The starting design was an antibody Fv that sat against a largely helical face of a PqqD family protein from an unclassified Rathayibacter.

Target sequence: MRADTRRLRWRRHPDTAFVDVRGRILVLPLTPSPMSSPYAMQASVAEAWRVLAADAQDFTDIAERLALLHGVAADTIVDDLERMLTEMEKLMLVESLR

Starting design: VH: EVQLVQSGAEVKKPGSSVKVSCKASGGTSNFYVISWVRQAPGQGLEWMGGISILYGTTNYAQKFQGRVTITADESTSTAYMELSSLRSEDTAVYYCARIDVSGTGDDIPSWGQGTLVTVSS VL: NFMLTQPHSVSESPGKTVTISCTRSSGSIGSQLLYWYQQRPGSAPTTVIYRGNKRPSGVPDRFSGSIDSSSNSASLTISGLKTEDEADYYCQSWDSSLSTWVFGGGTKLTVL

Predicted complex (target, then binder):
């Protein structure tokens, strides 16, 4: 039974550091691993990062905030948000919680 | 903490335009939306449109589409609302309101003091 | 596009409790982008409830918000009414399908 990404809560991975430089987010996982290189985030990925926090949020809350920011229906956001969160989780930049 | 200061009252003739400003100060984030809301004398609140301050992305209520233009200057944290082809029915107090969408903020709307626009012949 | 329906007016005596409803006409009412504002005569609105049930700092705890999904409505409850609570009250919700904000028609609270 696969967990539905849209039923999970999401937060920035606690072991990350980042800087925000005029529309670019540079994120470094702080845990030593093969994935301990900096990642650059731009555009919609950087926006998703800015909406995320240390405290977990429901997927729908994240989607609504992005929809509000862009003045669009949340339906138009959810597929891209799911993809972005899933990819960031693979990179240990965010984590999901039940 | 966040304060919104609007430009002063205006008296306008029918057919002219008005441009109201809304300057945000005291916030730590530029990741917010400014809404424009008006209130005619004795009436309720009516949303006109909004803008993300960082990106300039706008959205307008259908009633005002074509007459309202909302712009922003991110460098001064100021949003502007321009309403054209003014009629007497446009006499109202025009408010701006701010919502921070960043994950570290409380999304508590903050309101400007209001700008009275009087349209009289 | 949906409407938010509020009673036009409510009244109650000091010390009592009043509840102001905000009923959404279509689609499910949500709490995350649902707000209540107080507006005293001659003043700008101020936020008394955000996210459906949370109070900003400085708002008395006698103000509370709730969501009832069975009636598709939000409610603002003010207990221990004071004469200073006499104001107009508006609910507001985001319509994520049309990317518009919707205000309720407003409720005039009179404290007798």
């Amino acid at each position: 039974m696969r967990a539905d990404t849209r039923r999970l809560r999401w937060r920035r991975h606690p072991d990350t550091a980042f800087v925000d430089v005029r529309g670019r987010i540079l994120v470094l996982p702080l845990t030593p691993s093969p994935m301990s290189s900096p990642y650059a985030m731009q555009a919609s990925v950087a926006e998703a990062w800015r909406v995320l926090a240390a405290d977990a949020q429901d997927f729908t809350d994240i989607a609504e905030r992005l929809a509000l920011l862009h003045g669009v229906a949340a339906d138009t956001i959810v597929d891209d948000l799911e993809r972005m969160l899933t990819e960031m989780e693979k990179l240990m930049l965010v984590e999901s919680l039940r | 903490e966040v304060q919104l200061v609007q430009s002063g009252a205006e008296v306008k003739k029918p057919g002219s335009s008005v441009k109201v400003s809304c300057k945000a100060s005291g916030g730590t984030s530029n990741f917010y939306v400014i809404s424009w809301v008006r209130q005619a004398p004795g009436q309720g609140l009516e949303w006109m449109g909004g803008i993300s301050i960082l990106y300039g992305t706008t959205n307008y209520a259908q009633k005002f589409q074509g007459r309202v233009t909302i712009t922003a200057d991110e460098s001064t944290s100021t949003a502007y609302m321009e309403l054209s082809s003014l009629r007497s029915e446009d006499t109202a107090v025009y408010y701006c309101a701010r919502i921070d969408v960043s994950g570290t903020g409380d999304d508590i709307p903050s309101w400007g003091q209001g700008t009275l626009v009087t349209v009289s012949s | 596009n949906f409407m938010l329906t509020q009673p036009h007016s409510v009244s109650e005596s000091p010390g009592k409790t009043v509840t102001i409803s905000c009923t959404r006409s279509s689609g499910s009412i949500g709490s995350q982008l649902l707000y209540w504002y107080q507006q005293r005569p001659g003043s700008a609105p101020t936020t008394v409830i955000y996210r459906g049930n949370k109070r900003p700092s400085g708002v008395p705890d006698r103000f509370s918000g709730s969501i009832d999904s069975s009636s598709n409505s939000a409610s603002l409850t003010i207990s221990g009414l004071k004469t200073e609570d006499e104001a107009d009250y508006y609910c507001q919700s985001w319509d994520s399908s049309l990317s518009t904000w919707v205000f309720g028609g407003g409720t005039k609270l009179t404290v007798l």

Residues are numbered sequentially along each chain, not by an antibody scheme. All structures and outcomes here were computed, and none was confirmed by experiment.

The target's Leu68 and Leu69 lay at the centre of the interface. Heavy-chain Val33 and Val101 and light-chain Trp94 and Trp101 surrounded the first, while heavy-chain Phe31, Ser52, Tyr55 and Val101 covered the second. Around them lay the target's charged Glu47, Arg50, Asp61, Glu64 and Arg65. Heavy-chain Gly103 and light-chain Ser96 and Ser99 hydrogen-bonded to the target's backbone. Each mutant was compared with the template, meaning the best design up to that point.

Heavy-chain Thr104→Asp was predicted to strengthen binding. The threonine, in CDR-H3, had made no lasting contact, whereas the aspartate formed a salt bridge with target Arg12 and rested against target Ala53. Giving an idle residue a partner probably explained the gain, and this mutant became the template.

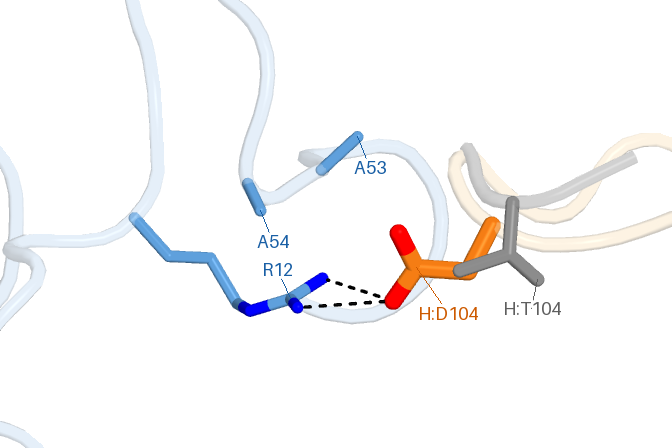
Heavy-chain Thr104→Asp, with the old side chain in gray, the new one in orange, and target Arg12, Ala53 and Ala54 in blue. Throughout, dashed lines are the polar contacts of just the one model drawn; the description keeps to bonds found in a majority of the models.

After heavy-chain Ser102→Tyr, the modelled interface was about as stable as before. The serine had only grazed target Arg50, Val51 and Arg65. The tyrosine lay against that Arg50, but neighbouring heavy-chain Val101 came away from target Leu68, so gains and losses may have cancelled. The template was kept.

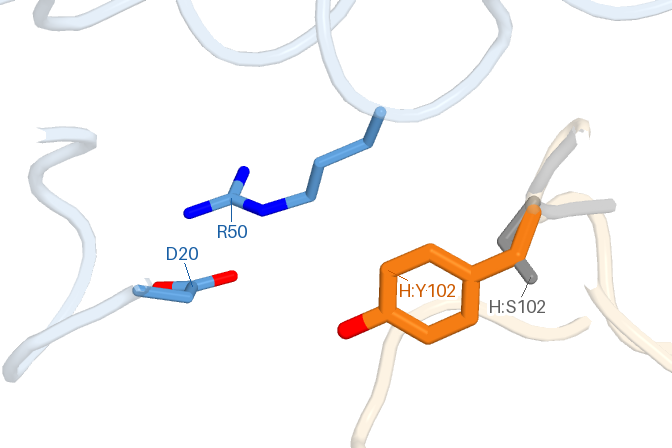
Heavy-chain Ser102→Tyr beside target Asp20 and Arg50.

Under heavy-chain Phe31→Glu + Asp104→Gln, predicted binding was impaired. In CDR-H1, the glutamate paired with target Arg50 but gave up the ring's contacts with target Glu47 and Val51. The neutral glutamine lost the salt bridge to target Arg12 and only brushed the surface. Either change could have been responsible, and neither was kept.

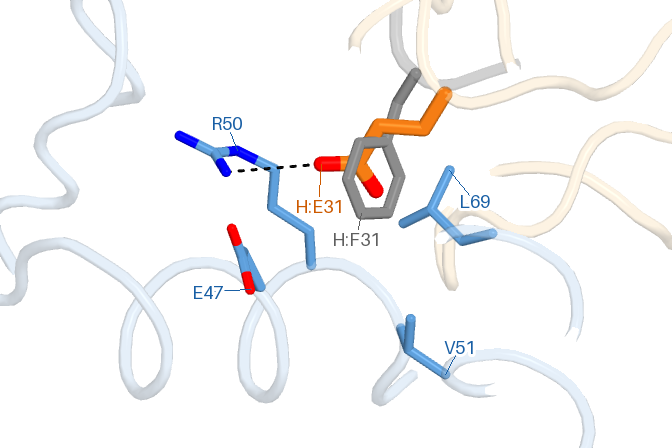
Heavy-chain Phe31→Glu with target Glu47, Arg50, Val51 and Leu69.

The bottom line on heavy-chain Ser102→Tyr + light-chain Trp94→Tyr was improved predicted binding. Heavy-chain Tyr102 again met target Arg50 and also made a backbone hydrogen bond to target Arg65. In CDR-L3, Tyr94 leaned on target Leu68 as the tryptophan had. Since the heavy-chain change alone had been neutral, the gain seemed to need the light-chain change, by itself or in combination. Perhaps the smaller ring fitted better. Both changes entered the template.

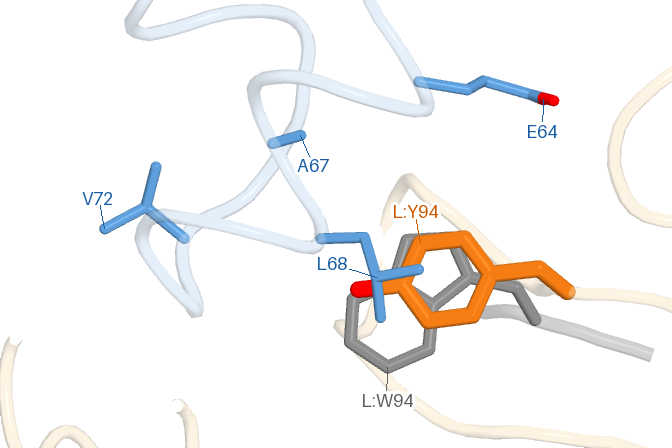
Light-chain Trp94→Tyr with target Glu64, Ala67, Leu68 and Val72.

The computed binding call for heavy-chain Gly103→Phe + light-chain Leu33→Glu was a large loss. The glycine had bonded backbone to backbone with target Arg50 and Val51. Phenylalanine kept only the bond to Val51, although its ring reached target Gln57, Asp61, Ile62 and Arg65. In CDR-L1, the glutamate gained a salt bridge to target Arg65, but it lost the leucine's contact with target Leu68 and sat near the like charge of target Asp61. The new contacts apparently could not repay these costs, and the pair was dropped.

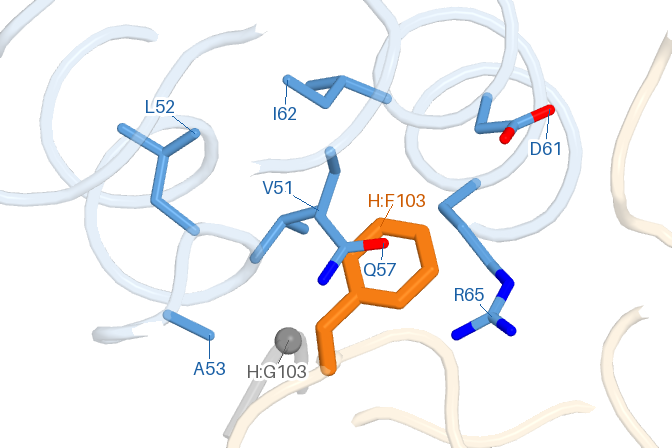
Heavy-chain Gly103→Phe among target Val51, Gln57, Asp61, Ile62 and Arg65.

Heavy-chain Phe31→Leu was predicted to weaken binding. Leucine still touched target Arg50 and Leu69 but no longer reached target Glu47 or Val51. Hydrophobic character alone therefore seemed insufficient at this position, and the template retained phenylalanine.

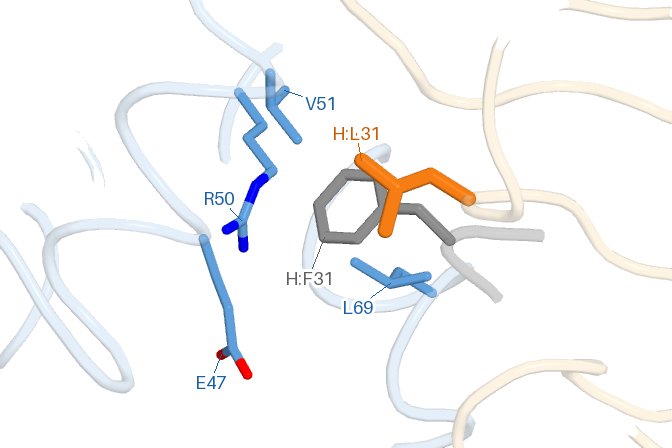
Heavy-chain Phe31→Leu with target Glu47, Arg50, Val51 and Leu69.

After light-chain Tyr94→Ala, the modelled interface was far less stable. The tyrosine had covered part of target Leu68, while alanine made no steady contact at all. New polar links from light-chain Gln32 and Arg51 to target Asp61 did not compensate. This single change argued that the target leucine needed a substantial side chain beside it, and the tyrosine stayed.

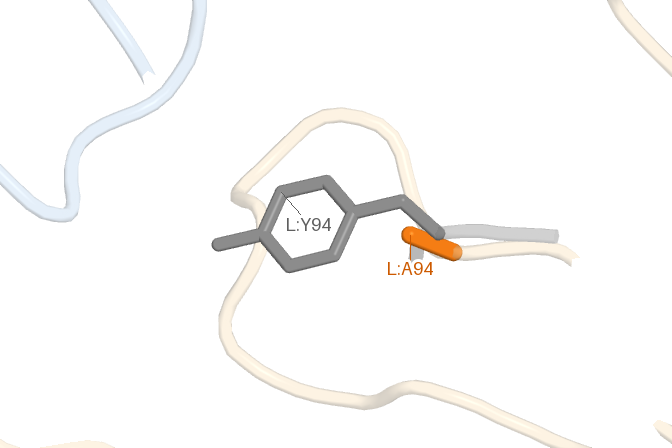
Light-chain Tyr94→Ala, with the old binder laid onto the new pose and no target residue near enough to draw.

Under heavy-chain Leu54→Tyr + light-chain Trp101→Ile, predicted binding was severely impaired. The leucine, in CDR-H2, had rested on target Leu69, and the tryptophan on target Leu68. Neither replacement held a stable contact. Loosening the cover on both central leucines was a likely cause, though the share of each change was unknown. The template stood.

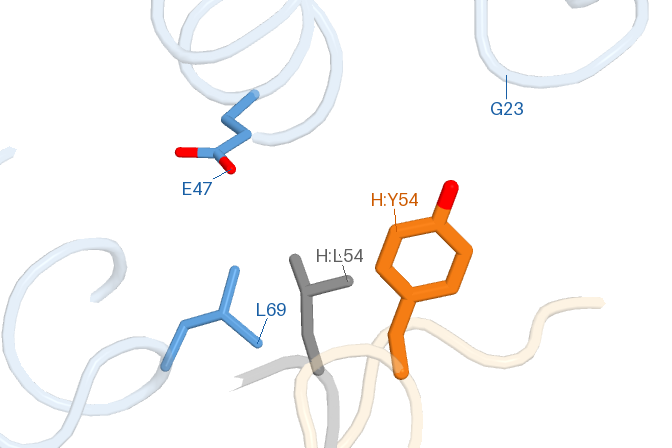
Heavy-chain Leu54→Tyr with target Gly23, Glu47 and Leu69.

For heavy-chain Ser52→Trp + light-chain Gln32→Tyr, the prediction came down to much poorer binding. The serine had hydrogen-bonded to the backbone of target Leu69, and the glutamine had engaged target Asp61 and Arg65. The mutant could not be placed reliably on the target, so no new contacts were available to explain the loss. Crowding by the larger rings was one possibility, and both changes were discarded.

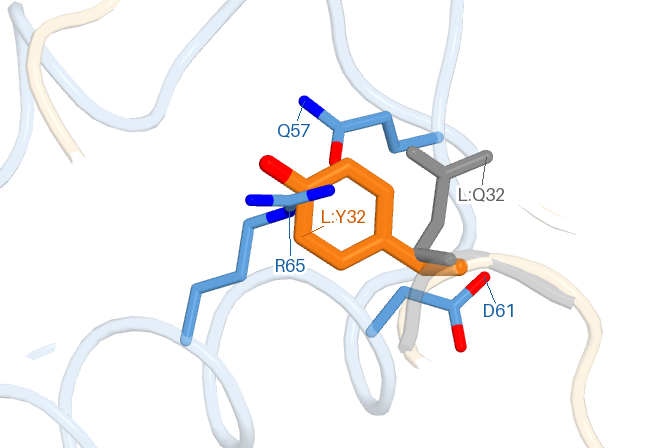
Light-chain Gln32→Tyr, with the mutant laid onto the earlier design's pose beside target Gln57, Asp61 and Arg65.

The computed call for heavy-chain Thr57→Glu + light-chain Trp101→Tyr was a large loss of binding. Glutamate stayed against target His70 but lacked the threonine's hydrogen bond to that residue's backbone and its contact with target Gly71. Tyrosine still touched target Leu68, though it may have covered it less well than tryptophan. The two effects could not be separated, and neither change was carried forward.

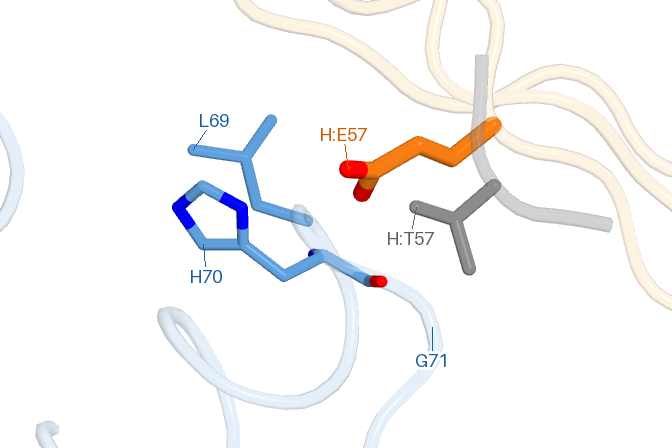
Heavy-chain Thr57→Glu beside target Leu69, His70 and Gly71.

Heavy-chain Phe31→Arg + Tyr55→Asn was predicted to strengthen binding. Arginine formed a salt bridge with target Glu47 and preserved the contacts with target Leu69 and Arg50, despite the latter's like charge. Tyr55 had hydrogen-bonded to the same Glu47, whereas the shorter asparagine bonded to the backbone of target His70. The changes may have been complementary, with one taking over the glutamate as the other released it. Both joined the template.

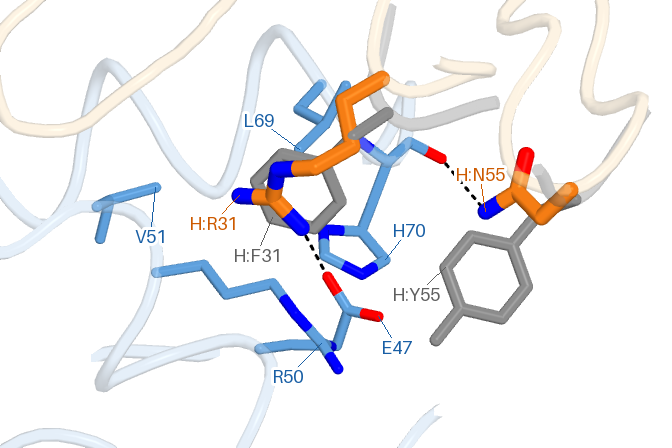
Heavy-chain Phe31→Arg + Tyr55→Asn with target Glu47, Arg50, Val51, Leu69 and His70.

After heavy-chain Arg31→Gln, the interface was expected to be about as stable as before. The salt bridge disappeared, but so did the like charge beside target Arg50. Glutamine hydrogen-bonded to that arginine and to the backbone of target Glu47 while staying on target Leu69. A positive charge thus appeared dispensable here, although the template kept it.

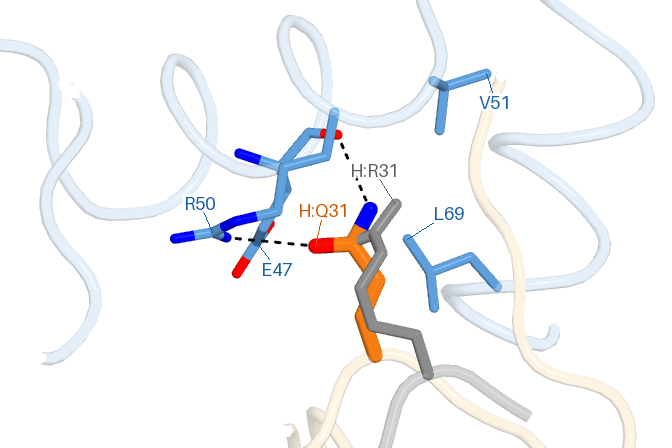
Heavy-chain Arg31→Gln with target Glu47, Arg50, Val51 and Leu69.

Under heavy-chain Arg31→Gln + Tyr102→Asn, predicted binding was preserved. The glutamine behaved much as it had alone, and the asparagine retained the tyrosine's backbone hydrogen bond to target Arg65. A backbone bond needs no particular side chain, which may explain why serine, tyrosine and asparagine were all tolerated there. The template did not change.

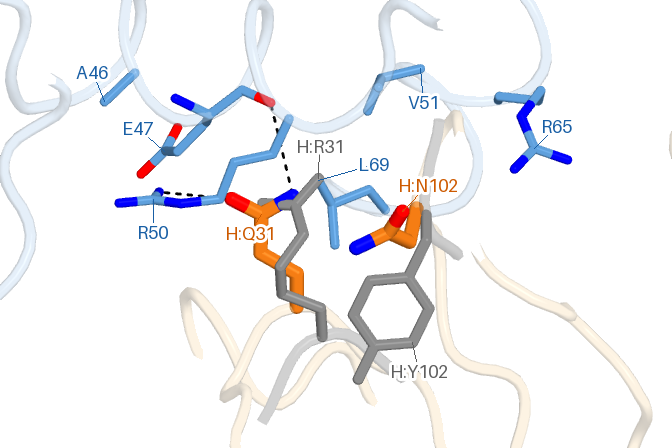
Heavy-chain Arg31→Gln + Tyr102→Asn with target Glu47, Arg50, Arg65 and Leu69.

The bottom line on heavy-chain Asp104→Trp + Asp107→Glu was that predicted binding was essentially unaffected. Tryptophan surrendered the salt bridge to target Arg12 and spread over target Phe18, Asp20, Ile25, Trp49 and Arg50. Glu107 maintained the aspartate's salt bridge to target Arg65. Broad, partly hydrophobic contact seemed able to replace a charge pair at heavy-chain position 104, but both aspartates remained in the template.

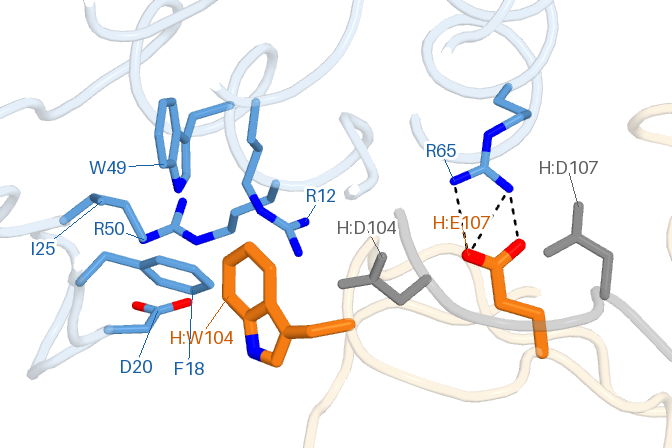
Heavy-chain Asp104→Trp + Asp107→Glu with target Arg12, Phe18, Asp20, Ile25, Trp49, Arg50 and Arg65.

The computed binding call for heavy-chain Tyr32→Trp + light-chain Gln32→Arg was no appreciable change. Both aromatic residues merely skimmed target Leu69. The arginine lay against target Asp61 and Arg65 as the glutamine had, where attraction to one may have offset repulsion from the other. The template was retained.

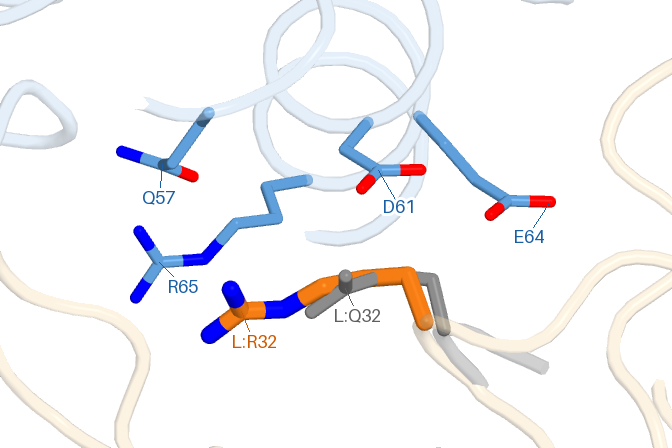
Light-chain Gln32→Arg with target Gln57, Asp61, Glu64 and Arg65.

Heavy-chain Leu54→Asn + Val101→Trp was predicted to weaken binding greatly. Asparagine exchanged the leucine's packing against target Leu69 and His70 for a hydrogen bond to the histidine. The valine had sat on target Arg65 and Leu69, whereas the bulky tryptophan met target Arg50 instead. Both changes removed hydrophobic contact from target Leu69, a plausible cause of the loss, and neither was kept.

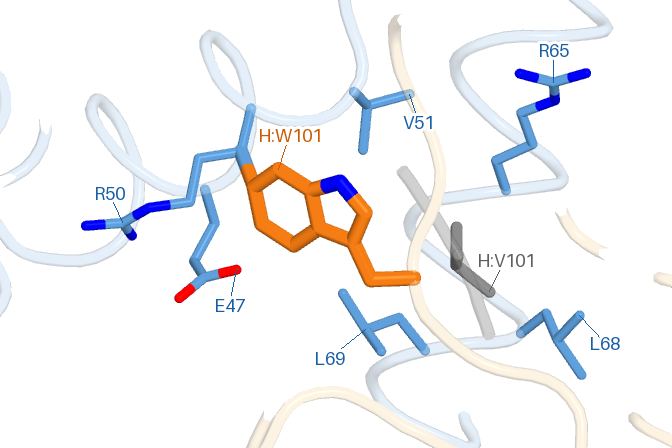
Heavy-chain Val101→Trp with target Glu47, Arg50, Val51, Arg65, Leu68 and Leu69.

The best design overall carried heavy-chain Phe31→Arg + Tyr55→Asn + Ser102→Tyr + Thr104→Asp and light-chain Trp94→Tyr. It was predicted to bind far better than the starting design, and its interface was modelled with confidence.

Final design: VH: EVQLVQSGAEVKKPGSSVKVSCKASGGTSNRYVISWVRQAPGQGLEWMGGISILNGTTNYAQKFQGRVTITADESTSTAYMELSSLRSEDTAVYYCARIDVYGDGDDIPSWGQGTLVTVSS VL: NFMLTQPHSVSESPGKTVTISCTRSSGSIGSQLLYWYQQRPGSAPTTVIYRGNKRPSGVPDRFSGSIDSSSNSASLTISGLKTEDEADYYCQSYDSSLSTWVFGGGTKLTVL

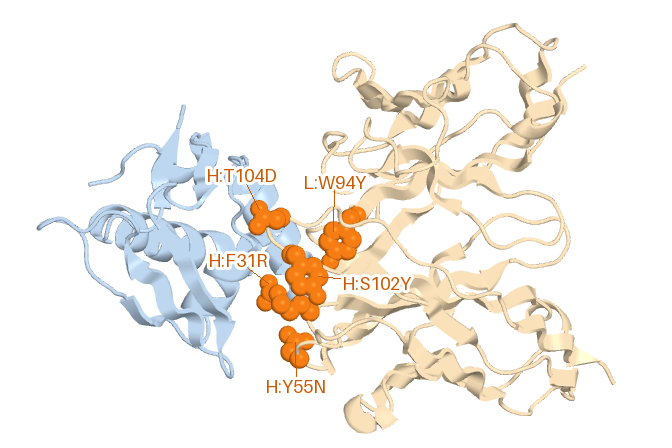
The whole final complex, with the target in pale blue, the binder in pale orange and the side chains that differ from the start as orange spheres.

Above all, the predictions favored close hydrophobic cover for target Leu68 and Leu69. Aromatic light-chain Tyr94 and Trp101, with light-chain Leu33, served the first, and aliphatic heavy-chain Leu54 and Val101 served the second. Of these positions, only light-chain 94 was changed alone, so its evidence was the firmest.

Around that centre, they favored a heavy-chain residue 104 with a steady partner, either aspartate at target Arg12 or possibly tryptophan on the nearby hydrophobic patch. At heavy-chain position 31, they preferred a residue that reached target Glu47 as well as Arg50 and Leu69, with arginine or glutamine alongside heavy-chain Asn55 faring best. Heavy-chain position 102 was permissive, and either acidic residue at heavy-chain 107 paired with target Arg65.

The predictions disfavored uncovering the central leucines, even in exchange for new polar bonds. With less certainty, because these changes came in pairs, they also argued against bulky rings at heavy-chain Ser52, Val101 and Gly103, and against glutamate at heavy-chain positions 31 and 57 or light-chain position 33.